Side-chain swaps in a minibinder for ketohydroxyglutarate aldolase

The binder covered a surface of β-strands and loops on ketohydroxyglutarate aldolase from Hyphomicrobiales, where charged side chains lay beside exposed backbone and nonpolar patches. All structures and binding effects described here were computed, not measured, and may be mistaken.

Target sequence, possibly one domain of the enzyme: MSGMKLTVTVDAQHVSVTDQIAETLSQRGFKVERVSRRGGAIFGSAEASVAQQLRSVEGVQDVQPERGYQLPPMTDLVPQ

Starting binder, a 92-residue minibinder: QNEINLYAKSSEDFVEILDNIIDLLKEKKLKPGKYTKEEISAIIKQLAAKYLPRILIKRYIKALKEVEKNLSGSLAEIARYIIRGLEEALAQ

The binder's first helix ran across target F43, R34, S36 and R38. Its loops met the target stretch from E66 to Y69, and its third helix lay against target T9, G39 and A41. Each mutant was compared with the best design so far, called the working design. All swaps were in the binder.

1. E12D with L52Q was predicted to be neutral, and the starting sequence remained the working design. In the first helix, the shorter aspartate escaped the like charges of target E33 and E66 and paired with target R34, but lost a hydrogen bond to E66. Loop residue 52 kept its backbone hydrogen bond to target R67. Gains and losses may have cancelled.

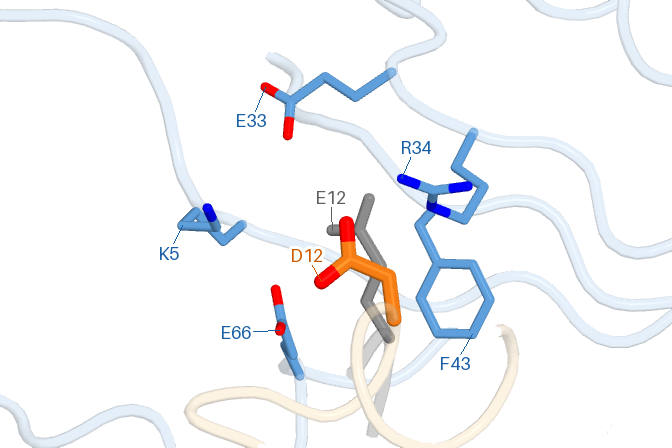
E12D near target K5, E33, R34, F43 and E66, with the old side chain gray, the new one orange and target residues blue. These views use one predicted model apiece and draw its polar contacts as dashes; the text follows the consensus of the predictions, so the two can differ.

2. E39Q with L47M left the modelled interaction about the same, and neither swap was kept. Both sites lay in the second helix and had lacked steady target contacts. The methionine reached target M74, without evident benefit.

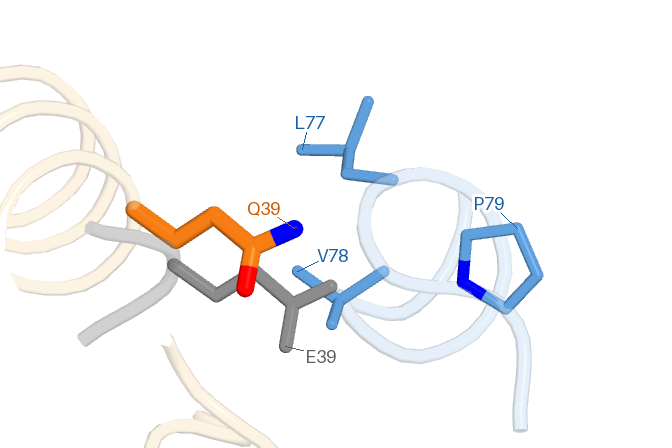
E39Q with target L77, V78 and P79.

3. Q46I with R59M was strongly disfavored by the calculation and was dropped. No reliable bound arrangement emerged. Q46 had made no steady contact, whereas R59, in the third helix, had hydrogen-bonded to the backbone of target V10 and G39. Methionine's side chain cannot donate such bonds, making it the likelier cause, though it was not tested alone.

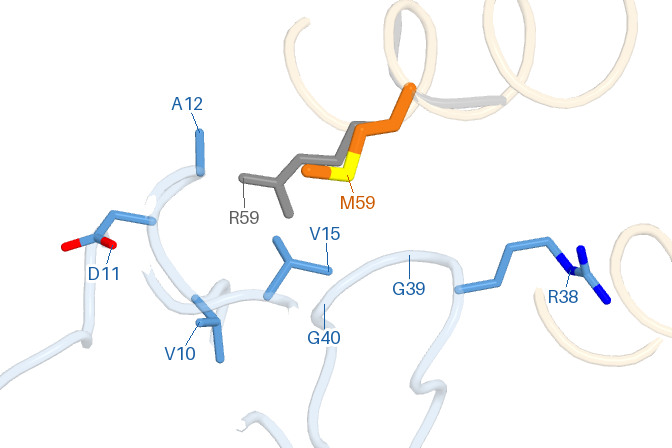
R59M, laid onto the earlier design's pose, near target V10, D11, A12, R38 and G39.

4. K9Y was predicted to be neutral and was not retained. This loop residue lost its side-chain packing against target Y69 but preserved their backbone-to-backbone hydrogen bond, suggesting that the main chain mattered more here.

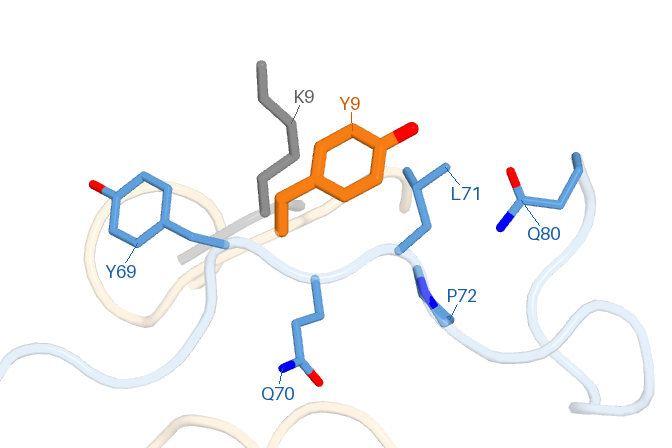
K9Y beside target Y69, Q70, L71 and P72.

5. With Q46E and Y51L, the modelled interaction got stronger, and both second-helix swaps entered the working design. Y51 had rested against target R67 and G68, while the smaller leucine retained the R67 contact. E46 only grazed target M74. These modest changes did not explain the gain or show which swap produced it.

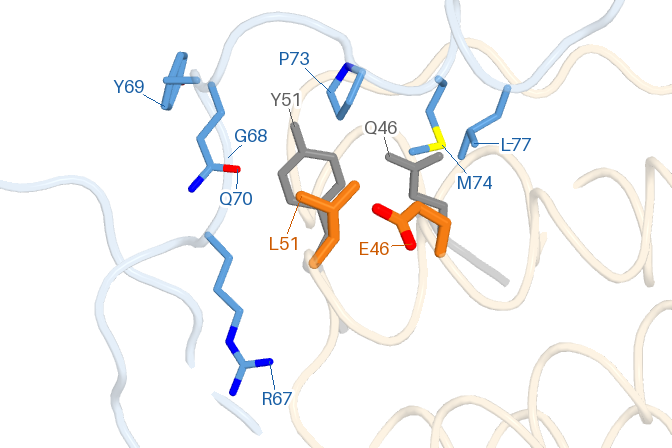
Y51L and Q46E with target R67, G68, Y69 and M74.

6. D19K with E39R was predicted to be severely deleterious and was discarded. The mutant could not be placed confidently on the target. In the first helix, D19 had formed salt bridges with target R34 and R38 and a hydrogen bond with target S36, while E39 had no steady partner. A lysine facing two arginines probably turned attraction into repulsion, although E39R may have contributed.

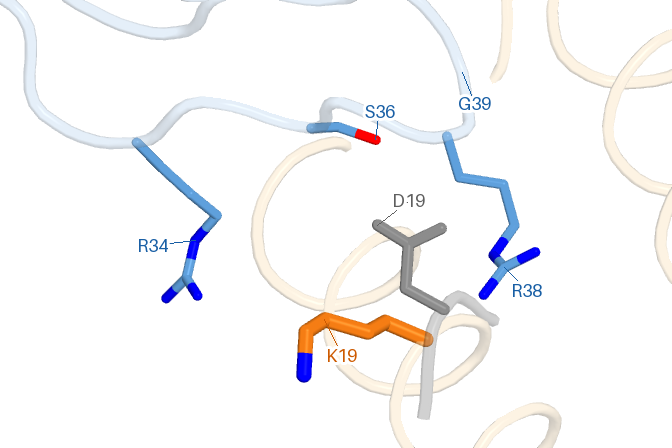
D19K among target R34, S36, R38 and G39.

7. The calculation disfavored K34L with Y35M, so the working design stood. Neither loop position touched the target steadily before or after, and the second helix actually gained contacts with target Y69 and L71. The contacts therefore left the decline unexplained, though an effect on the binder's own fold was possible.

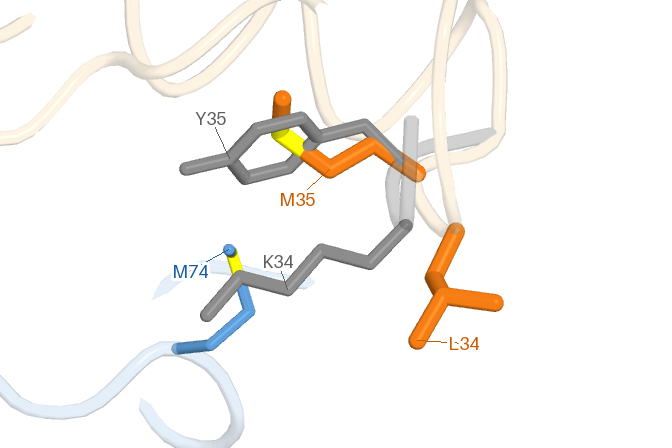
Y35M and K34L, with the old binder laid onto the new pose, and target M74.

8. V15E with I22E made the modelled interaction much weaker, and both were rejected. These first-helix residues had lain against target F43 and R38, respectively. The glutamates formed salt bridges with target R34 and R38, and E15 hydrogen-bonded to target S36. However, binder D19 lost its bond to S36, and binder Y60 lost its packing against target R38 and G39. The new ion pairs probably could not repay the cost of burying charge and disturbing their neighbors.

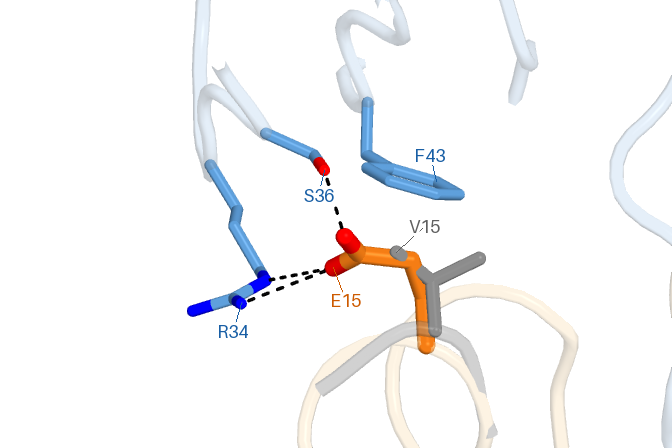
V15E with target R34, S36 and F43.

9. S10E with L52E was predicted to be deleterious and was set aside. The small loop serine had only brushed the target, whereas E10 paired with target K5 but approached the like charge of target E66. Residue 52 lost its backbone hydrogen bond to target R67, and binder S11 and E12 lost theirs to target R67 and E66. The added charges may have unsettled this backbone pairing.

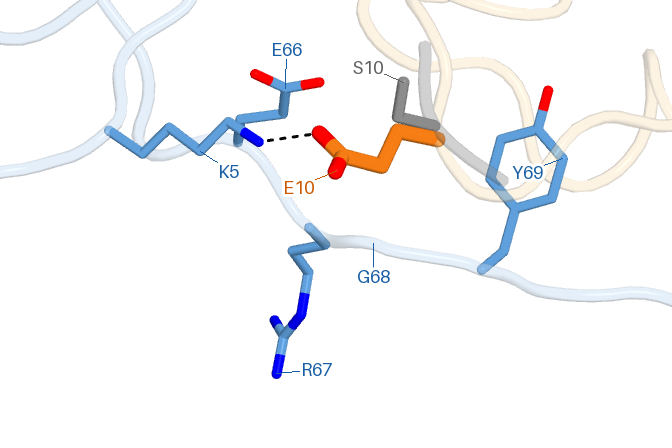
S10E with target K5, E66, R67, G68 and Y69.

10. L52F was favored by the calculation and joined the working design. The backbone hydrogen bond to target R67 persisted, and binder S11 settled against target F43, although binder D19 lost its bond to target S36 and binder L56 its contact with target T9. The ring gained no target partner of its own, so it may have helped indirectly by shaping the loop.

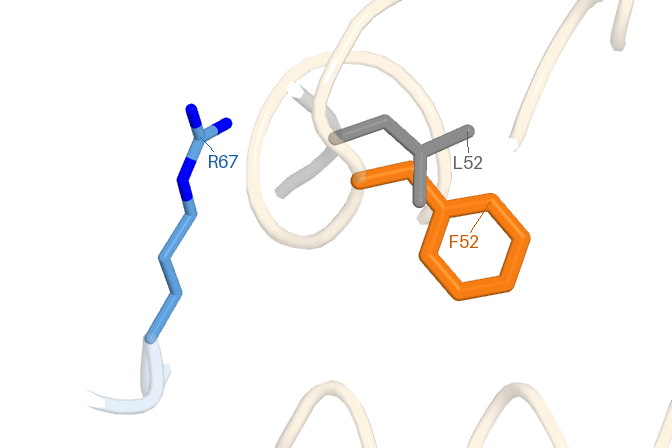
L52F beside target R67.

11. A63Y weakened the modelled interaction and was not kept. The third-helix alanine had scarcely reached target R38, whereas tyrosine lay against it and hydrogen-bonded to its backbone. Meanwhile, binder R59 lost its packing against target G39. The bulky ring may have crowded an already well-fitted loop of the target.

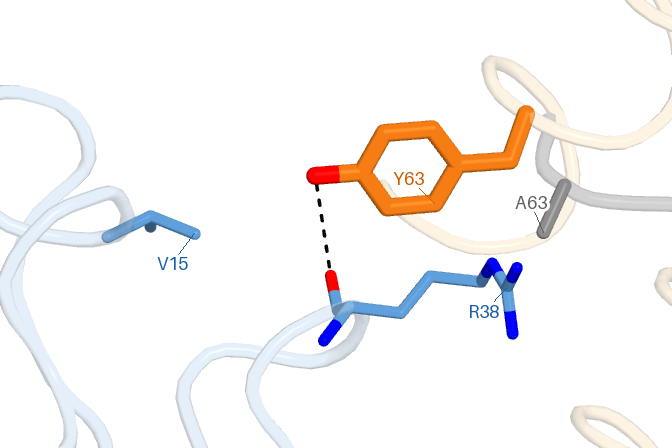
A63Y near target V15 and R38.

12. I43R with A63Y was also predicted to be deleterious and was dropped. In the second helix, residue 43 exchanged a contact with target M74 for one with target L77, and Y63 again lay against target R38. Since A63Y had been disfavored alone, it could have accounted for this result.

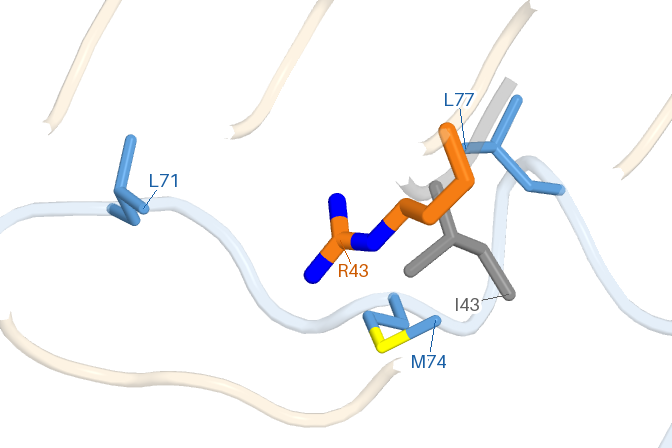
I43R with target L71, M74 and L77.

13. K9T with E12K was predicted to be beneficial, and the pair was carried forward. Binder T9 preserved the backbone bond to target Y69. E12 had paired with target R34 but sat near the acidic target residues E33 and E66. K12 instead formed a salt bridge with E33, made backbone hydrogen bonds with R34 and E66, and stayed against target F43. Better charge matching plausibly outweighed its proximity to target K5, although neither swap was isolated.

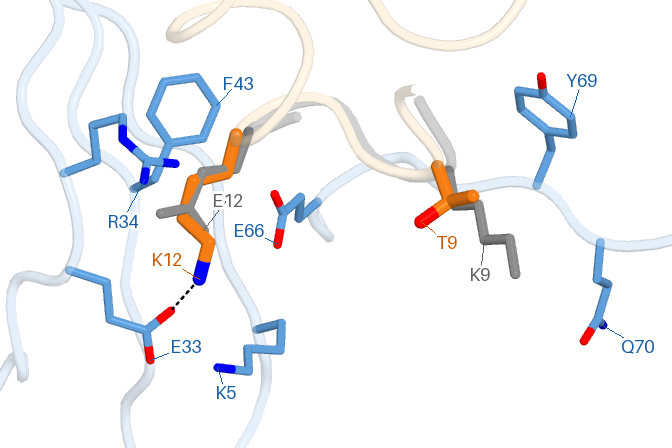
E12K and K9T with target K5, E33, R34, F43, E66 and Y69.

14. I43R alone made no appreciable difference to the modelled interaction and was not adopted. In this background, neither isoleucine nor arginine touched the target steadily. This supported A63Y as the liability in mutant 12.

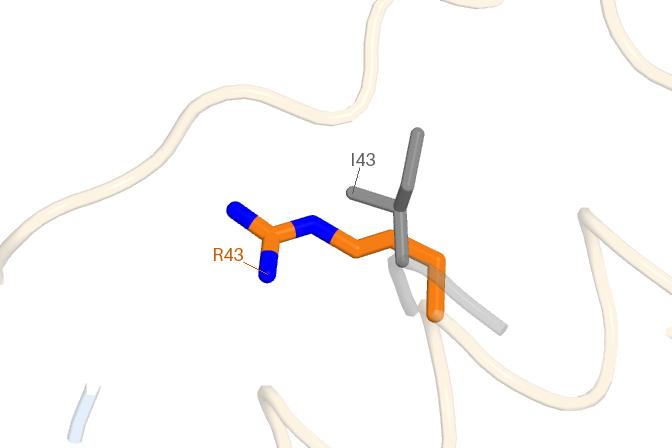
I43R, with no target residue close enough to be drawn.

15. E39Q with I43R was predicted to be neutral, leaving the working design unchanged. Residue 39 still lacked a steady partner, and R43 merely skimmed target Y69, L71 and L77, consistent with a tolerant edge of the interface.

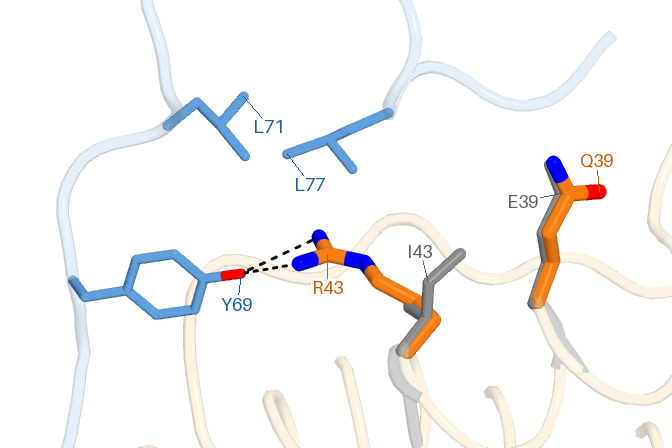
I43R and E39Q, with the old binder laid onto the new pose, near target Y69, L71 and L77.

16. K50N with L56I strengthened the modelled interaction, and both were kept. In the second helix, N50 lay against target Y69 as the lysine had. In the third, L56 had contacted target A41, while isoleucine also reached target T9. Binder V15 gained contact with target R34, and binder I43 and E46 with target L71. The β-branched isoleucine may have fitted the strand surface more closely, but the credit belonged to the pair.

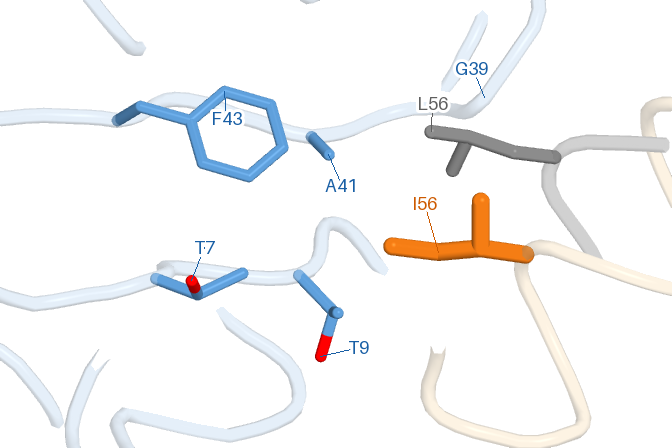
L56I with target T7, T9, G39, A41 and F43.

Mutant 16 was the best design overall, carrying K9T, E12K, Q46E, K50N, Y51L, L52F and L56I. Its interface was modelled with confidence, and its predicted binding was far better than that of the starting design.

Final binder: QNEINLYATSSKDFVEILDNIIDLLKEKKLKPGKYTKEEISAIIKELAANLFPRIIIKRYIKALKEVEKNLSGSLAEIARYIIRGLEEALAQ

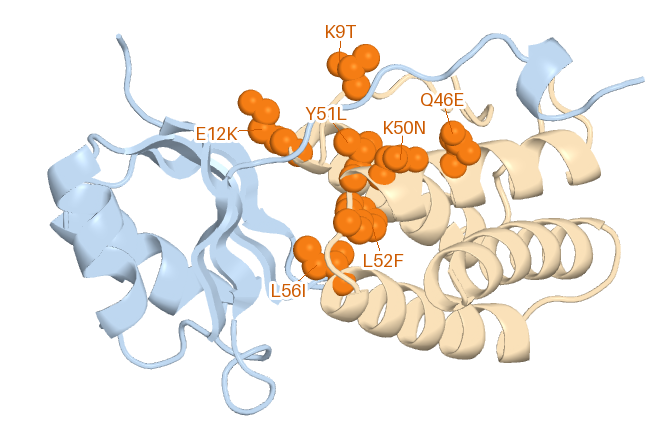
The final complex, with the target pale blue, the binder pale orange and side chains differing from the start as orange spheres.

The predictions favored a binder that matched this target's charges locally. That meant acidic D19 and D23 beside target R38, and, less certainly, a lysine at position 12 facing target E33. Nonpolar side chains suited binder position 15 against target F43, position 22 against target R38, and position 56 against target T9 and A41. Binder R59 supplied hydrogen bonds to the backbone of target V10 and G39, and binder Y60 bonded to target S36.

Along target E66 to Y69, the preferred designs preserved backbone hydrogen bonds through binder positions 9, 11, 12 and 52, with phenylalanine favored at 52. Binder E46, N50 and L51 covered target Y69 and its neighbors. The calculations argued against tyrosine at position 63 and, from paired swaps, against reversing the charge at 19, removing the arginine at 59, or placing glutamates at 15 and 22 or at 10 and 52. New salt bridges often accompanied weaker predicted binding when existing packing and hydrogen bonds were lost.